Target, a YbaK/aminoacyl-tRNA synthetase-associated domain-containing protein from Bacteroidales: MKPEIYHTLDKLGIDYTSLEHSPIMTMEEGTMIAQKLNVTPCKNLFLVNKQKEYFLLLLSENKKLSAKSIAKQIDSSHLSFASDEDMKRLLSTTPGAVSILGLIYDNTNKVKLLIDKEIMRTDYIGCHPCENTYSLKLKTKDILDIFLPAIGHADFEEIDAD

Starting design, an 82-residue minibinder: GLSPEEQAVLDYKQRLERIAELLEEAKKKSGEEREDVYEKIFEIIAILFELGGPEFAPYEKEMEGLFAEYFALDAEDDDKKN

Predicted structure:
Amino acid sequence: MKPEIYHTLDKLGIDYTSLEHSPIMTMEEGTMIAQKLNVTPCKNLFLVNKQKEYFLLLLSENKKLSAKSIAKQIDSSHLSFASDEDMKRLLSTTPGAVSILGLIYDNTNKVKLLIDKEIMRTDYIGCHPCENTYSLKLKTKDILDIFLPAIGHADFEEIDAD
Amino acid sequence: GLSPEEQAVLDYKQRLERIAELLEEAKKKSGEEREDVYEKIFEIIAILFELGGPEFAPYEKEMEGLFAEYFALDAEDDDKKN
């Protein structure tokens, strides 16, 4: 499961820094890991609407989440969180390890990526390789310009989370 | 006292209890007041989904049940203009 993420990054020539750690069980632990990697903490929220359309939202940790505002921006019905079963089925992951890198497992392109504009302006993104005991640092440009097109998710949408 | 792991599990459980309380509160409200409660629930769930570890497995079914209840209340609101 996890080897596919690393194989894909290596095949695409994408550099990353990897940090192994204990499971992140508190927000404070997550902040400490982000500091070690020198990245801004980022939330990965797996969402679903009434029509069973799925979204993965990347949001800066310091932003307030307004599900109503996001739903309006993307012309969607009310957004709620996708279930653990959906995480396993669509992204091959579990709570605490949801990641943009998990989109390689979305073979039928059922998950639409939403990226907060503040994240778009960062130099680096920190994310899990679908395991809560590892955190990776990747160049934002490599994710947007190389990774996402290569895995068939180049049609992501920028949102304004404020 | 509690170990760091035990405290993290207690905090996790307390967040689930808070969601349950807010769901009951939402049932007693409508319109903008109900939407405000939904936003509080949404924020707590966002925190829970950033956290992981085998120690949380016993609460997985309870969390799924709370999600299902939250989504069902949201579906009821579809009967009201958009």

The site combines strand residues of the target, including K43, N44 and L47, with its loops around M25, F81 and G96. Binder helix 2 gathers F42, I45, A46 and F49 around target F81. The following loop lies along target I24 to M27, and helix 3 runs past target D84 toward target S80, H78 and K50. All structures and changes in binding here come from computation, not experiment. Each mutant is built on and compared with the reference, the best design so far, initially the starting design.

E35->D, in binder helix 2, leaves predicted affinity about level. The glutamate only grazes target K68 and H78, whereas the shorter aspartate rests against that lysine and forms a salt bridge. The pair may gain little over being solvated by water, and the mutation is not kept.

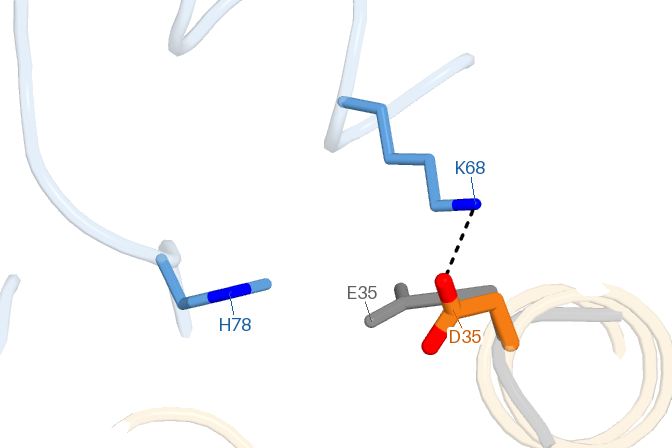
E35->D beside target K68 and H78, with the old side chain gray, the new one orange and target residues blue. Here and below, any dashes link polar atoms that lie close in one sampled model; only those that persist from model to model count as bonds in the text.

E43->H/L51->P underperforms badly in silico and is dropped. In helix 2, H43 gives up a marginal contact with target L65. In the binder loop, L51 lies against target M25, T26 and M27, but proline keeps only M25, and binder E50 loses its hydrogen bond to the backbone of target N44. Proline's rigid ring may distort the loop, although the two mutations are not tested separately.

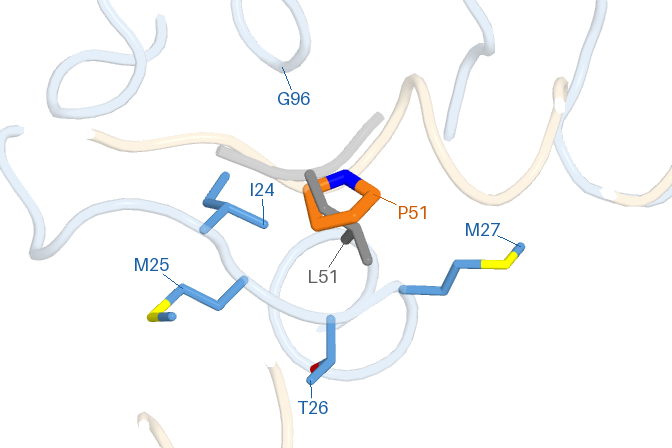
L51->P with target I24, M25, T26, M27 and G96.

With A75->E, in helix 3, predicted affinity holds steady. Alanine scarcely reaches target K50, while the longer glutamate lies against it. The charges are complementary, but no salt bridge appears, and the reference keeps A75.

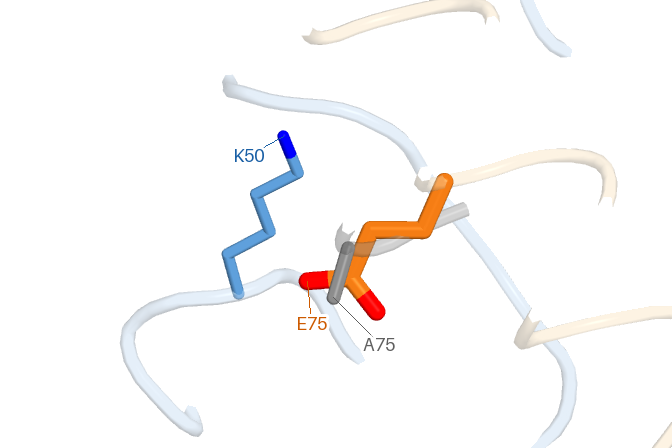
A75->E next to target K50.

F49->I, at the end of helix 2, matches the reference in silico and is not adopted. Isoleucine keeps the contact with target F81 and the backbone hydrogen bond to target G96, and trades target M87 and P95 for L45. Binder L51 also lets go of target M27. The aromatic ring seems dispensable here.

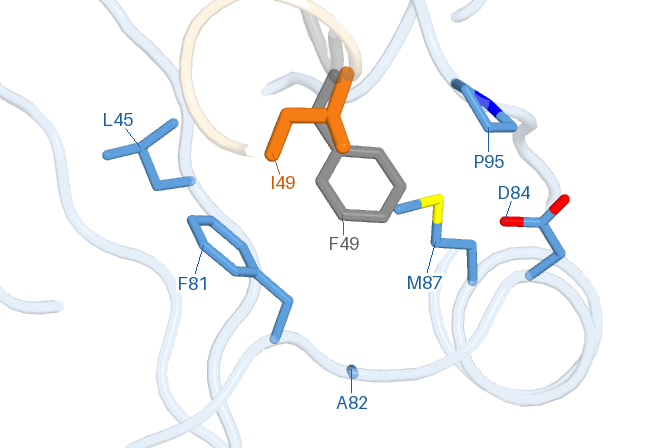
F49->I among target L45, F81, M87 and P95.

Predicted affinity hardly moves with E64->Y, in helix 3. Glutamate places a negative charge near target D84, and tyrosine replaces this with a neutral contact. Relieving that repulsion is apparently worth little, and E64 stays.

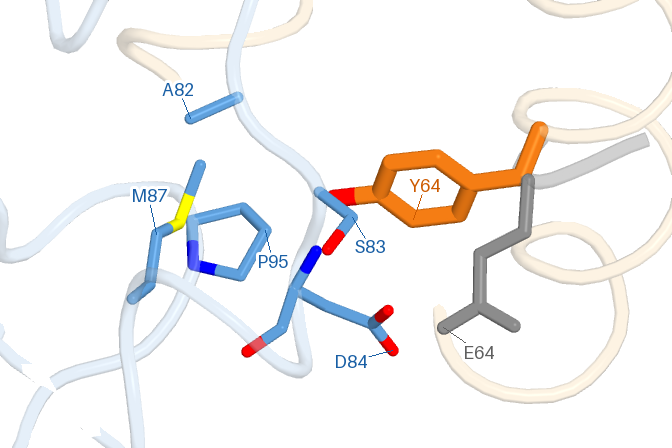
E64->Y near target A82, S83 and D84.

F67->K, also in helix 3, makes predicted affinity rise sharply. Phenylalanine only brushes target A82. Lysine lies against target F81, hydrogen-bonds to the backbone of target A82 and forms a salt bridge with target D84. It probably suits this spot because its hydrocarbon stem can cover a ring while its charged tip serves a carbonyl and a carboxylate. Elsewhere, binder E39 engages target S66 and A67, while binder F49 and L51 lose target P95 and M27 respectively, and binder D74 loses its hydrogen bond to target H78. This mutant becomes the reference.

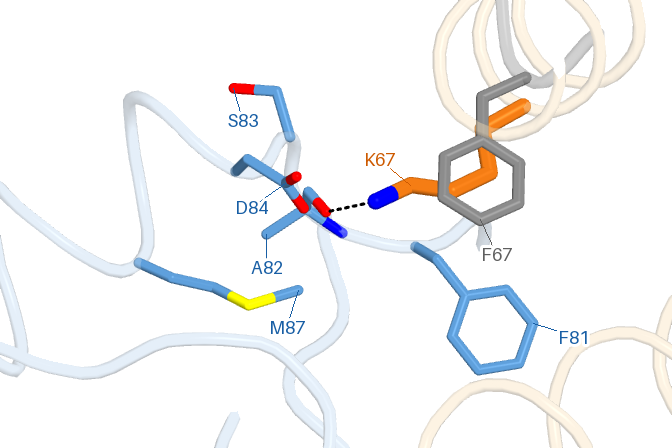
F67->K with target F81, A82, S83, D84 and M87.

E5->G/I45->L performs on a par with the new reference in silico. Position 5, in helix 1, only skims target M25 with either residue, and leucine in helix 2 meets target F81 as isoleucine does. A salt bridge appears between binder E35 and target K68, while binder D78 loses a hydrogen bond to the backbone of target H78. Neither mutation is retained.

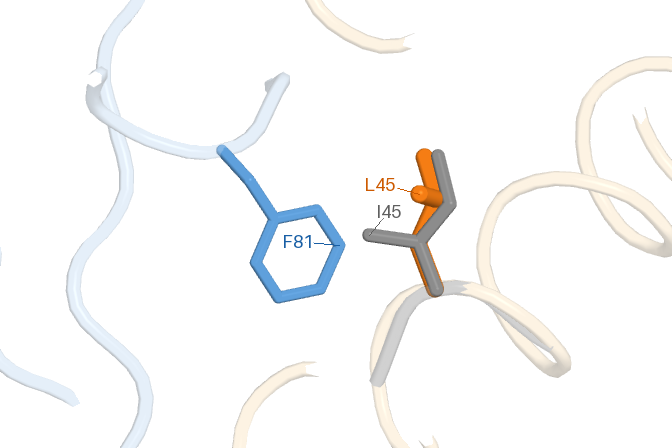
I45->L against target F81.

Predicted affinity falls with F49->K, which is discarded. In the current reference, F49 touches a hydrophobic group of target residues: L45, F46, F81, M87 and V98. Lysine keeps only F81 of these, preserves the backbone bond to target G96, and adds target P95 and a salt bridge to target D84. Binder E39 also loses its hold on target S66 and A67. A second lysine may compete with binder K67 for the same aspartate, making the new bridge poor compensation for the lost contacts.

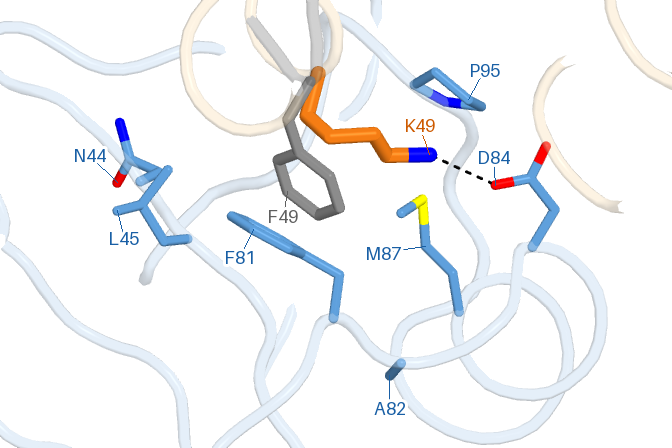
F49->K among target L45, F81, D84, M87 and P95.

F49->E/D74->L outperforms the reference in silico. E49 retains target F81 and the backbone bond to target G96, but sheds the other hydrophobic contacts and sits near the like-charged target D84, so its contacts do not explain the gain. In helix 3, L74 keeps the aspartate's contact with target H78 and adds target S80. Binder E39 also gains a hydrogen bond to target S66. Leucine may cover this target loop better, but neither mutation can be credited alone. Both join K67 in the reference.

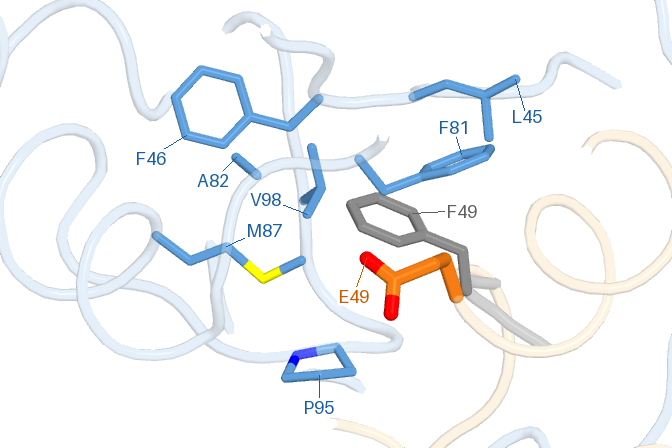
F49->E with target L45, F46, F81, M87 and V98.

D78->W, late in helix 3, has no clear effect on predicted affinity. Aspartate touches target S77 and H78 and hydrogen-bonds to both the side chain and backbone of the histidine. Tryptophan gives up those bonds and leans on target K50 and S77. Its broad surface may offset the polar losses, and D78 remains.

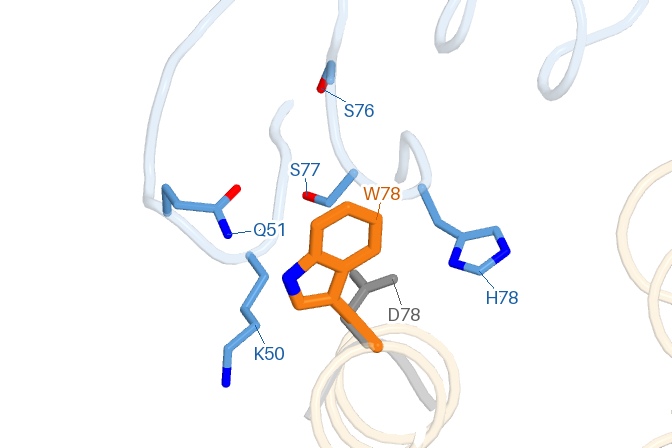
D78->W near target K50, S77 and H78.

L51->Y ties with the reference in silico and is set aside. Tyrosine keeps target M25 and T26, reaches target M27 and hydrogen-bonds to its backbone, and adds a backbone bond to target G96. Binder I47 meanwhile loses target M27, so part of the apparent gain may be one binder residue taking over from another.

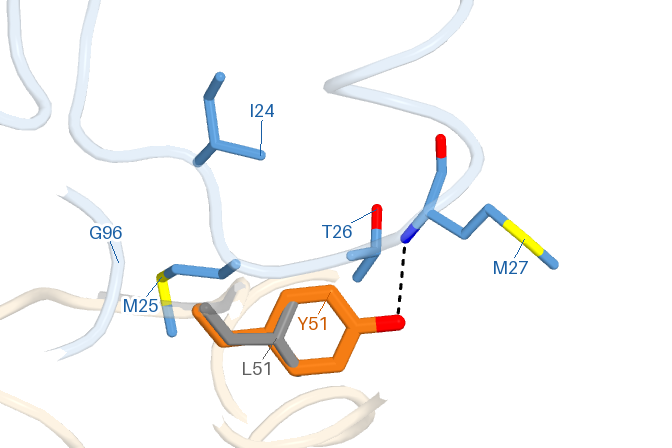
L51->Y alongside target I24 to M27 and G96.

For E43->D/D79->Q, predicted affinity is essentially unchanged, and the reference stands. Position 43 stays on the fringe, near target K64 and L65. The neutral Q79, in helix 3, loses the aspartate's salt bridge to target K50 and hardly reaches it, and binder E39 loses its hydrogen bond to target S66. Neither interaction appears essential.

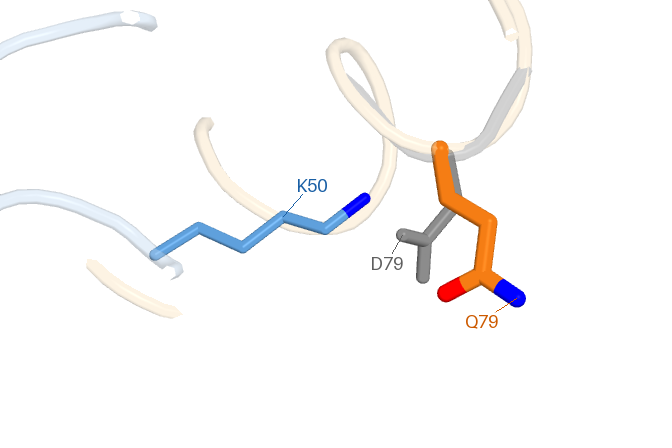
D79->Q beside target K50.

E39->Q, in helix 2, neither outperforms nor underperforms in silico. Glutamate sits against target S66 and A67, hydrogen-bonding to the serine and to the backbone of target A67 and K68. Glutamine bonds to the backbone of target L65 and A67, which suggests that a neutral polar group serves this stretch about as well as a charged one. E39 is retained.

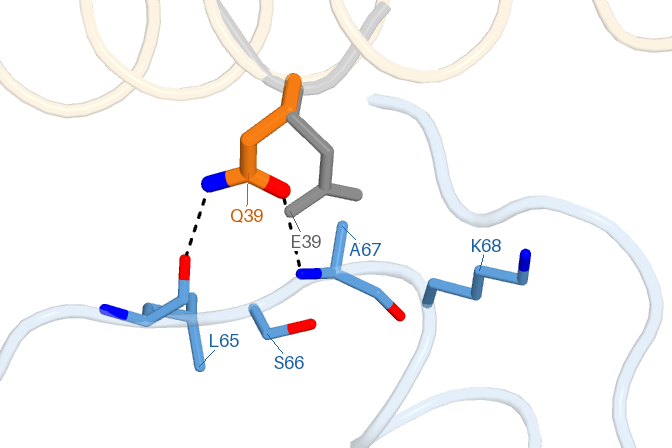
E39->Q with target L65, S66, A67 and K68.

With F56->S/E64->P, both in helix 3, predicted affinity falls. Serine loses the phenylalanine's contact with target M25, as does neighbouring binder E55. E64 in this reference rests on target S83 and D84 and hydrogen-bonds to the latter's backbone, whereas proline barely reaches D84. Binder K67 also slips off target F81. Lost hydrophobic cover, a helix disturbed by proline, or both could be responsible, and the pair is rejected.

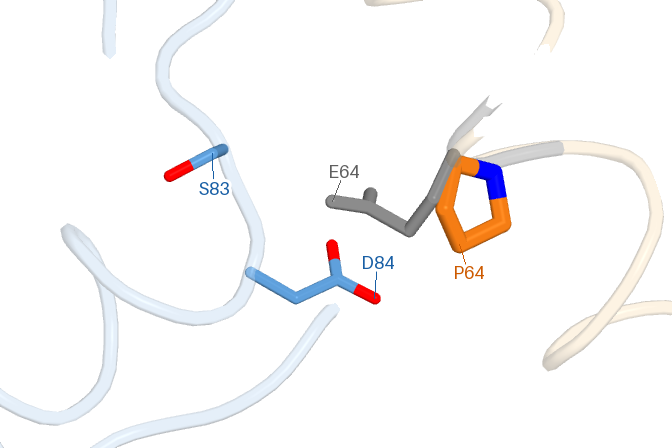
E64->P next to target S83 and D84.

L51->Y/L74->H comes out level in silico and is not carried forward. This time Y51 touches just target M25 and T26, as leucine does, and binder I47 again loses target M27. H74 stays against target H78 and exchanges packing against target S80 for a hydrogen bond, while binder Y38 also reaches target H78. Since L51->Y alone is neutral, position 74 seems to accept histidine as well as leucine.

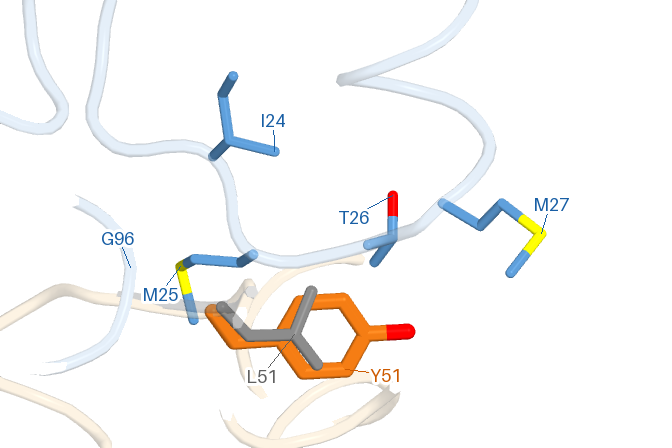
L51->Y, from the double mutant, with target I24 to M27 and G96.

Predicted affinity stays much the same for I45->F/Y70->N, and neither mutation is kept. F45, in helix 2, maintains the contact with target F81, though binder A46 loses its own. In helix 3, the smaller N70 hardly reaches target S80, and binder F71 leaves that serine and picks up target K52. These contacts seem able to rearrange at little cost.

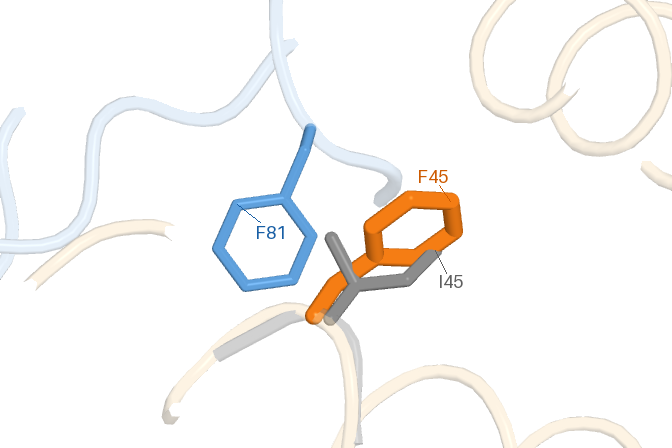
I45->F beside target F81.

The best design overall carries F49->E/F67->K/D74->L and far outperforms the starting design in silico, with a confidently predicted interface.

Its sequence: GLSPEEQAVLDYKQRLERIAELLEEAKKKSGEEREDVYEKIFEIIAILEELGGPEFAPYEKEMEGLKAEYFALLAEDDDKKN

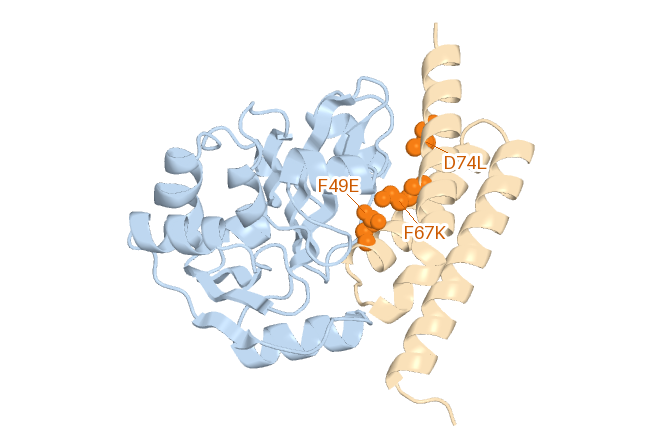
The whole final complex, with the target pale blue, the binder pale orange and side chains that differ from the start as orange spheres.

The predictions favor, most clearly, a lysine at binder position 67, where one side chain meets target F81, the backbone of A82 and the charge of D84. They also favor E49 and L74 as a pair. Position 49 keeps its backbone bond to target G96 with every side chain tried and need not be aromatic, while leucine or histidine at 74 suits target H78 and S80.

Around these, the best model has hydrophobic binder F42, I45 and A46 on target F81, with leucine or phenylalanine also tolerated at 45, and binder A8, L51 and F56 on target M25, with tyrosine tolerated at 51. Polar anchors come from binder E50 at the backbone of target N44, binder G52 at that of target I24, and glutamate or glutamine at binder position 39 at that of target A67. Binder A8, F42, A46, E50 and G52 are never varied, so their roles rest on modelled contacts alone.

The predictions disfavor lysine at 49 alongside K67, and both proline-bearing pairs, E43->H/L51->P and F56->S/E64->P, each of which also loosens the cover of the target's M25 region. Adding or removing peripheral salt bridges to target K68 or K50 does little to predicted affinity.